# Minibinder substitutions against a DUF86 domain-containing protein

The target is a DUF86 domain-containing protein from Cyanobacteriota.

Target sequence: MSRDSASLIDIVRDGELILQFAQGVSREQLESDVMRQSAILYQITIMGEATKRLSREFRSQHTEVPWDDIAGMRDMIAHQYDRLDMNIVWQVIQRNIPDLLIMIVPLLPVQDD

Starting binder and first baseline: VPGETEEERKARLRRRVRRRMAQRKAIYEKSMRLFGTYLRNAEKDGADPSEIARIKRRGENNTENYEAIMKGLQEELDELSR

The two are predicted to dock like this:
């Protein structure tokens, strides 16, 4: 399995875990749940690292995906000494991650014989 | 494959194309489940009509891409069946 294929699988898994960690949780509940916040931020971080592992060639073949935005998503959320901007965290969960998944899932590798 | 007849080679390649088609269909179905959940949540949360339209357009583009891929794979399968 190529490094790009492995990275795509990781990106999708990380994104799905983010959505799973937020499933059934209201914004107010998330704002008071530091453990859940930390788990989501961790998954966003490793999703960005997996995105950085994608080859430049692969990313140039799929310019419809905002690769740099994915890679920098943690920095958008965690301002100044790791204080989370909960407005952005909520938007990332409700809009950005779902958008990215529906763009990236079709790119998942298929197995050839 | 050493010793393989031409008909055996075509049969093997047809099975590979069909397996690719099945894998592409599974990926498509997964993406459409994610899309469906996203659209339902956006509607429940009162997203404005332009955001709903954007989400719907993205699902339509995904379907168009899938159909083009499957058409290409069907053409490969047809060629191997001549």
């Amino acid at each position: 399995m190529s490094r790009d294929s492995a990275s795509l699988i990781d990106i999708v898994r990380d994104g799905e875990l983010i959505l799973q960690f937020a499933q059934g949780v209201s914004r107010e509940q998330l704002e008071s749940d530091v453990m859940r916040q930390s788990a989501i931020l961790y998954q966003i971080t490793i999703m960005g690292e997996a995105t950085k592992r994608l080859s430049r060639e692969f990313r140039s073949q799929h310019t419809e995906v905002p690769w740099d935005d994915i890679a920098g998503m943690r920095d958008m959320i965690a301002h100044q000494y790791d204080r989370l901007d909960m407005n952005i965290v909520w938007q990332v969960i409700q809009r950005n991650i779902p958008d990215l998944l529906i763009m990236i899932v079709p790119l998942l590798p298929v197995q050839d014989d | 494959v050493p010793g393989e007849t031409e008909e055996e080679r075509k049969a093997r390649l047809r099975r590979r194309v069909r397996r690719r088609m099945a894998q592409r269909k599974a990926i498509y179905e997964k993406s459409m489940r994610l899309f469906g959940t996203y659209l339902r949540n956006a509607e429940k949360d009162g997203a404005d009509p332009s955001e709903i339209a954007r989400i719907k357009r993205r699902g339509e583009n995904n379907t168009e891409n899938y159909e083009a891929i499957m058409k290409g794979l069907q053409e490969e399968l047809d060629e191997l069946s001549r």

All structures and changes in binding are computational predictions, not measurements.

## Trial 1: R24H

Binder Arg24, on helix 1, hydrogen-bonds to the backbone of target Pro106 and rests against Val110. R24H is predicted to weaken binding, and the baseline stays. His24 cannot be placed reliably, but it may be too short to reach what arginine does.

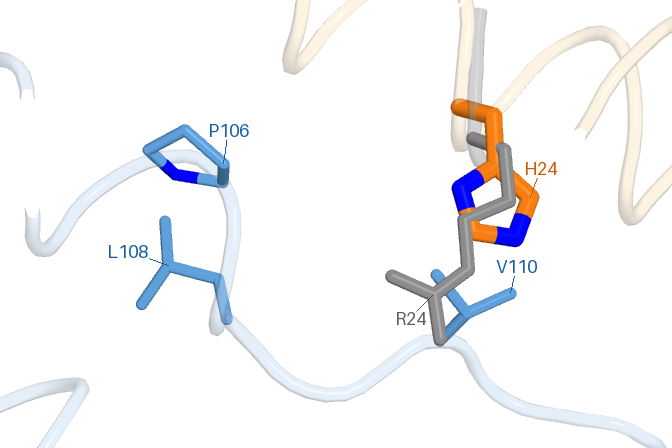
R24H near target Pro106, Leu108 and Val110, with the old side chain gray, the new one orange and target residues blue. Only one of the repeated predictions is pictured each time, with dashes for its possible hydrogen bonds; the description keeps to bonds found in a majority of the models.

## Trial 2: R19P

Binder Arg19, on helix 1, forms a salt bridge with target Asp113. For the R19P variant, predicted binding strength stays about the same, and the baseline is unchanged. Pro19 has no consistent contact with the target, which suggests that the bridge contributes little.

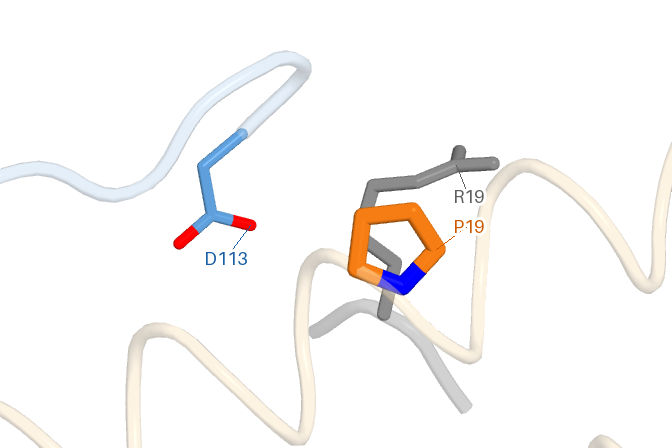
R19P beside target Asp113.

## Trial 3: R19K

R19K puts a shorter basic side chain in place of the arginine paired with target Asp113. Its predicted effect on binding is neutral, so Arg19 stays. Lys19 preserves the salt bridge, but since proline does as well without it, this position appears tolerant.

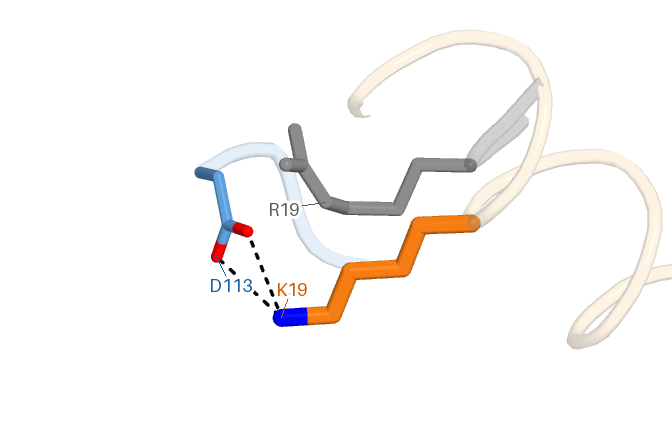
R19K beside target Asp113.

## Trial 4: K30D

Binder Lys30, on helix 1, forms a salt bridge with target Glu16 and lies against Val105. The K30D variant is predicted to be a weaker binder than the baseline and is dropped. The placement of Asp30 is uncertain, but a short acidic side chain probably loses both contacts and may repel Glu16.

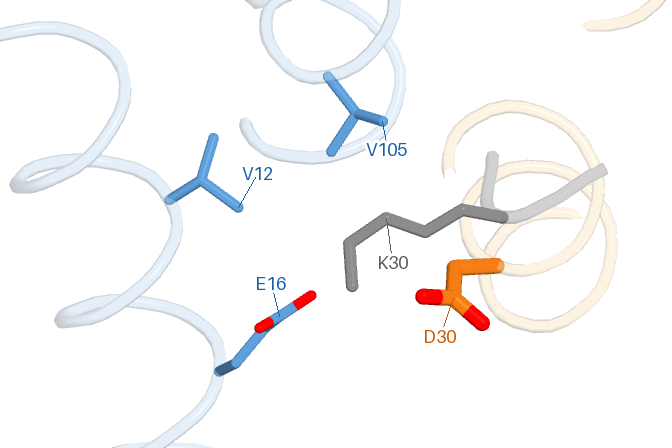
K30D near target Val12, Glu16 and Val105.

## Trial 5: Y38H

Binder Tyr38, on helix 1, touches target Arg95, Pro98, Asp99 and Ile102 and hydrogen-bonds to Asp99. In predicted binding, Y38H makes the binder far superior, and it becomes the baseline.

His38 keeps these interactions except the one with target Arg95, which now forms a salt bridge with binder Glu51. Binder Arg24 loses its hydrogen bond to target Pro106, and binder Arg54 its bridge to target Asp99. The smaller ring may free Arg95 for a better partner while still satisfying Asp99.

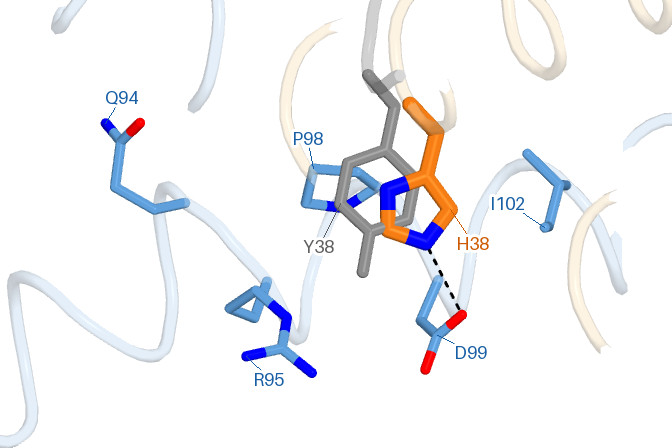
Y38H among target Arg95, Pro98, Asp99 and Ile102.

## Trial 6: Q23V

Binder Gln23, on helix 1, lies against target loop residues Val110 and Gln111 and hydrogen-bonds to the Gln111 backbone. With Q23V, modelled association is strongly disfavored relative to the baseline, which stands. Val23 has no reliable placement, though its side chain cannot form hydrogen bonds, a likely cost.

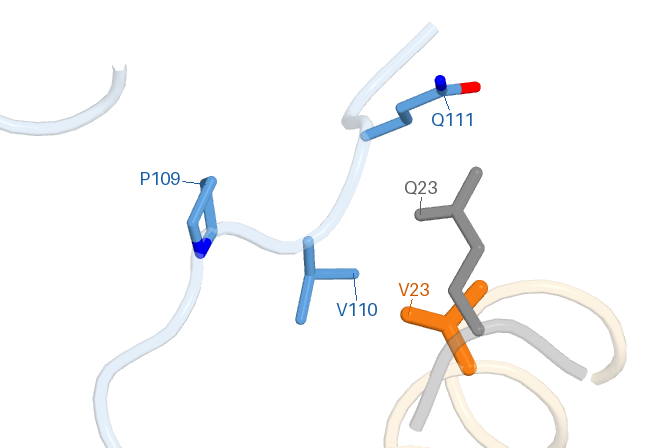
Q23V near target Pro109, Val110 and Gln111.

## Trial 7: Q23F

Q23F places an aromatic ring where glutamine meets target Val110 and Gln111. It is predicted to weaken binding greatly and is dropped. Where Phe23 sits is unclear, but added bulk apparently cannot replace the amide's hydrogen bond.

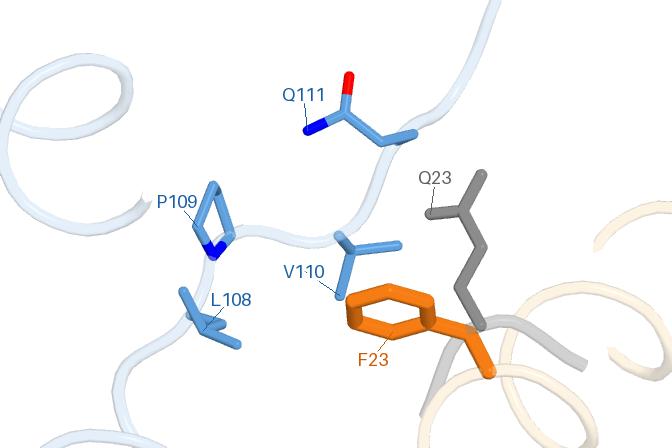
Q23F near target Leu108, Pro109, Val110 and Gln111.

## Trial 8: Q23L

Q23L swaps the glutamine bonded to target Gln111 for a nonpolar residue of similar size. Predicted binding strength falls, so Gln23 stays. Leu23 touches only target Val110, and losing the hold on Gln111 probably accounts for the decline.

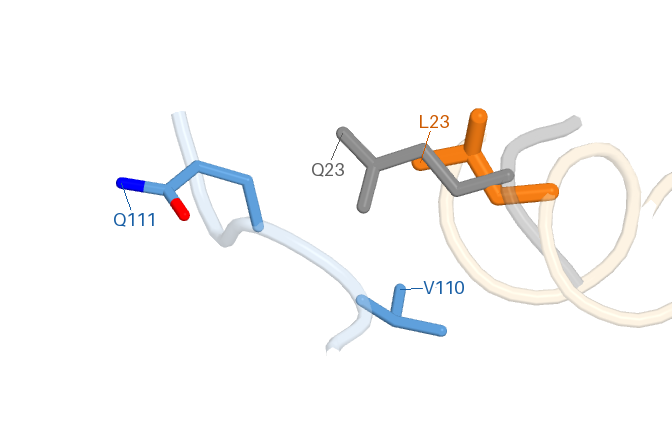
Q23L beside target Val110 and Gln111.

## Trial 9: Q23N

Q23N shortens the side chain that meets target Val110 and Gln111 while retaining its amide. The predicted effect on binding is unfavorable, and the baseline stands.

Asn23 keeps the backbone hydrogen bond but loses the packing. Binder Arg19 also trades its salt bridge with target Asp113 for a bond to that residue's backbone. Taken with leucine, this suggests that position 23 needs both an amide and glutamine's reach.

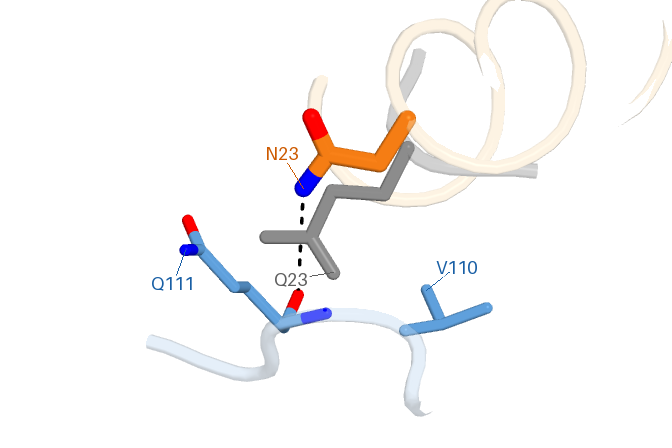
Q23N beside target Val110 and Gln111.

## Trial 10: R20I

Binder Arg20, on helix 1, forms a salt bridge with target Asp112. The R20I variant is predicted to be a stronger binder and becomes the baseline, retaining Y38H. Ile20 rests against Asp112 without a charge pair, and binder Glu51 comes close to the similarly charged target Asp99. These contacts do not explain the gain.

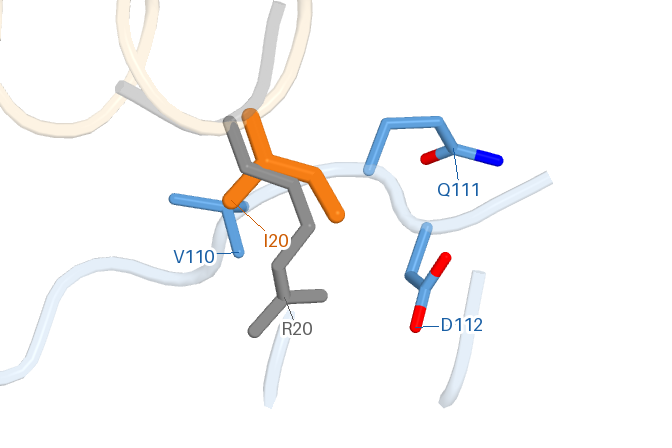
R20I near target Val110, Gln111 and Asp112.

## Trial 11: H38V

Binder His38 touches target Pro98, Asp99 and Ile102 and hydrogen-bonds to Asp99. In predicted binding, H38V makes the binder far inferior to the baseline and is dropped. Val38 still meets Pro98 and Ile102 but loses Asp99. That loss seems to outweigh any relief from binder Glu51 no longer lying near target Asp99.

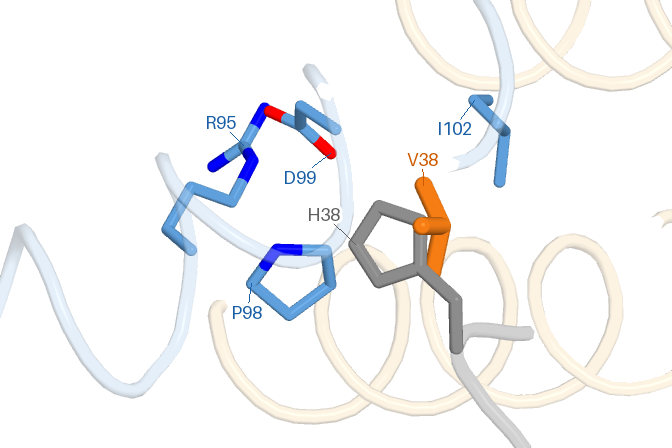
H38V among target Arg95, Pro98, Asp99 and Ile102.

## Trial 12: R24Y

In the baseline, binder Arg24 touches only target Val110. For the binder carrying R24Y, computed association is strongly disfavored, so Arg24 stays. Tyr24 cannot be positioned with confidence, leaving the cause open. As with histidine, a ring may fit here less well than a long, flexible, charged chain.

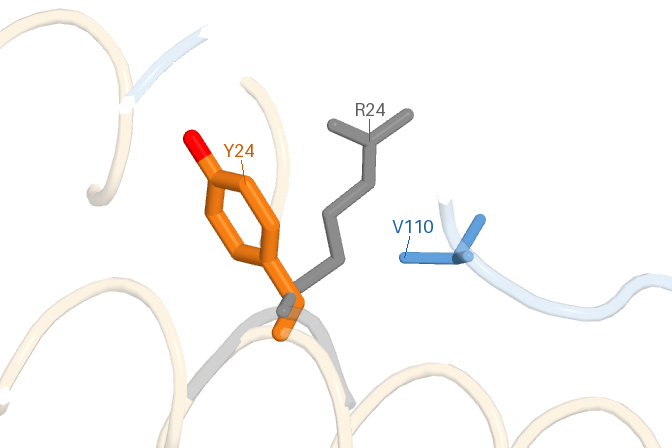
R24Y near target Val110, with the variant laid onto the baseline's pose.

## Trial 13: Q23T

Q23T puts a short, branched, polar residue where glutamine meets target Val110 and Gln111. It is predicted to weaken binding greatly and is dropped. Thr23 reaches only Val110, while target Asp112 loses its salt bridge with binder Arg16 and its contact with binder Ile20. Gln23 may therefore help position the neighboring stretch of the target loop.

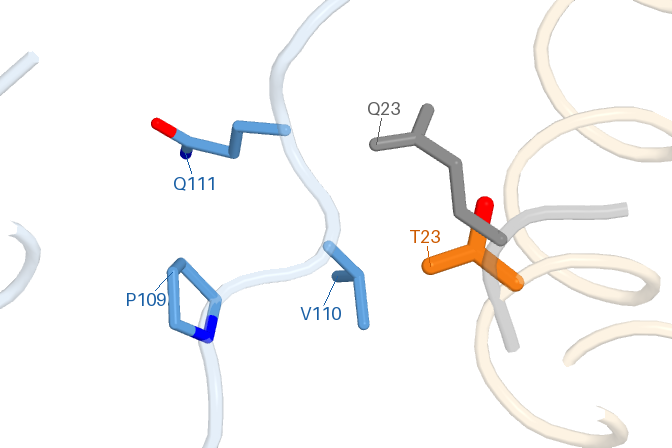
Q23T near target Pro109, Val110 and Gln111.

## Trial 14: Q23L

Q23L is now made in the baseline carrying Ile20, where Gln23 still contacts target Val110 and Gln111. Predicted binding strength falls sharply, and the baseline stands. This time Leu23 has no dependable placement. The missing hydrogen bond remains a likely cause, though it does not explain why the drop exceeds that in trial 8.

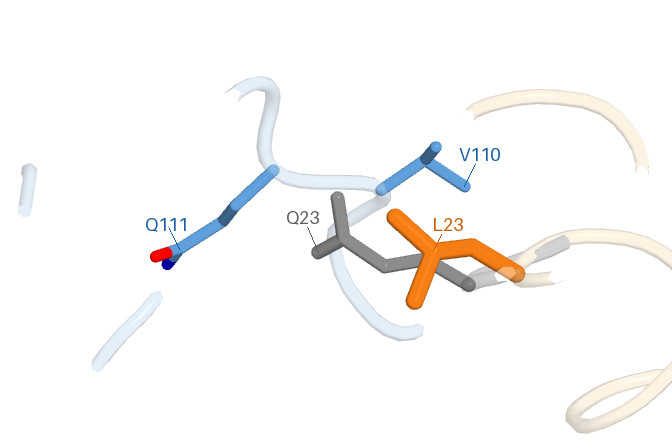
Q23L beside target Val110 and Gln111.

## Trial 15: F35V

Binder Phe35, on helix 1, rests against target Ile102. The predicted effect of F35V on binding is strongly favorable, and it joins the baseline.

Val35 still touches Ile102. On binder helix 2, Asn62 gains a hydrogen bond to the backbone of target Ile102, and Arg58 regains the salt bridge with target Asp99 seen at the start. Binder Glu51 no longer lies near Asp99. The smaller hydrophobic side chain plausibly lets helix 2 settle against the target.

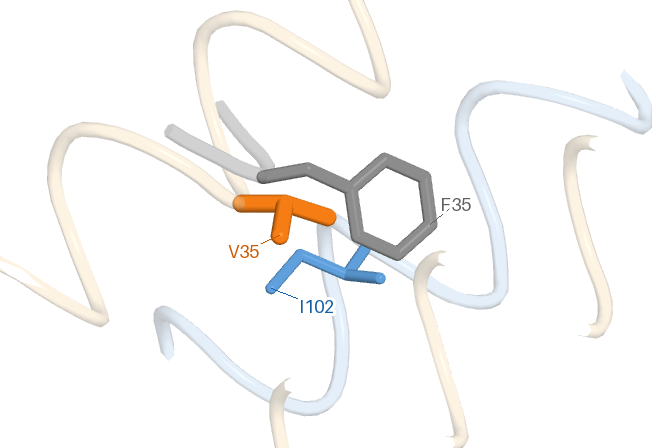
F35V beside target Ile102.

## Trial 16: N62Y

Binder Asn62 hydrogen-bonds to the backbone of target Ile102. In predicted binding, N62Y makes the binder far inferior to the baseline and is dropped.

Tyr62 gives up that bond and lies against target Pro106, while binder Ser31 loses contact with target Val105 and Pro106. The large ring may crowd Ser31 away, and a new salt bridge from binder Asp45 to target Arg95 apparently cannot compensate.

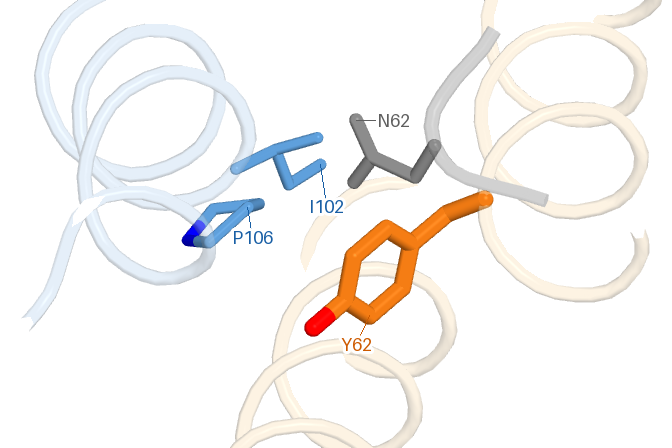
N62Y near target Ile102 and Pro106.

## The resulting design

The best design carries R20I, F35V and Y38H and is predicted to bind far better than the starting binder.

Final sequence: VPGETEEERKARLRRRVRRIMAQRKAIYEKSMRLVGTHLRNAEKDGADPSEIARIKRRGENNTENYEAIMKGLQEELDELSR

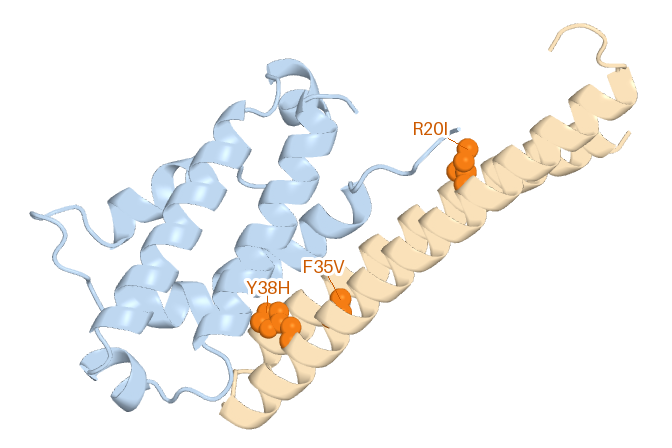
The final complex, with the target pale blue, the binder pale orange and side chains that differ from the start as orange spheres.

## What this target wants from a binder

Along the target helix from Arg95 to Pro106, the predictions favor compact side chains and well-placed hydrogen bonds. Binder position 35 prefers a small hydrophobic residue against target Ile102, position 38 a small polar ring bonded to target Asp99, and position 62 a small amide bonded to the target backbone. Binder Ile27, Ser31 and Leu34, none of them varied, pack around target Val105. Binder Lys30, Glu51 and Arg58 pair with target Glu16, Arg95 and Asp99, respectively.

Along the target loop, the predictions favor binder Gln23, the only residue tried there that both packs and bonds to the target backbone, with binder Arg24 against target Val110. Binder Arg16 supplies the salt bridge to target Asp112, position 20 does better with isoleucine than arginine, and position 19 appears tolerant.

The predictions disfavor replacing binder Gln23, placing a ring at 24 or an acid at 30, using bulky aromatics at 35, 38 or 62, and removing the hydrogen-bonding group at 38.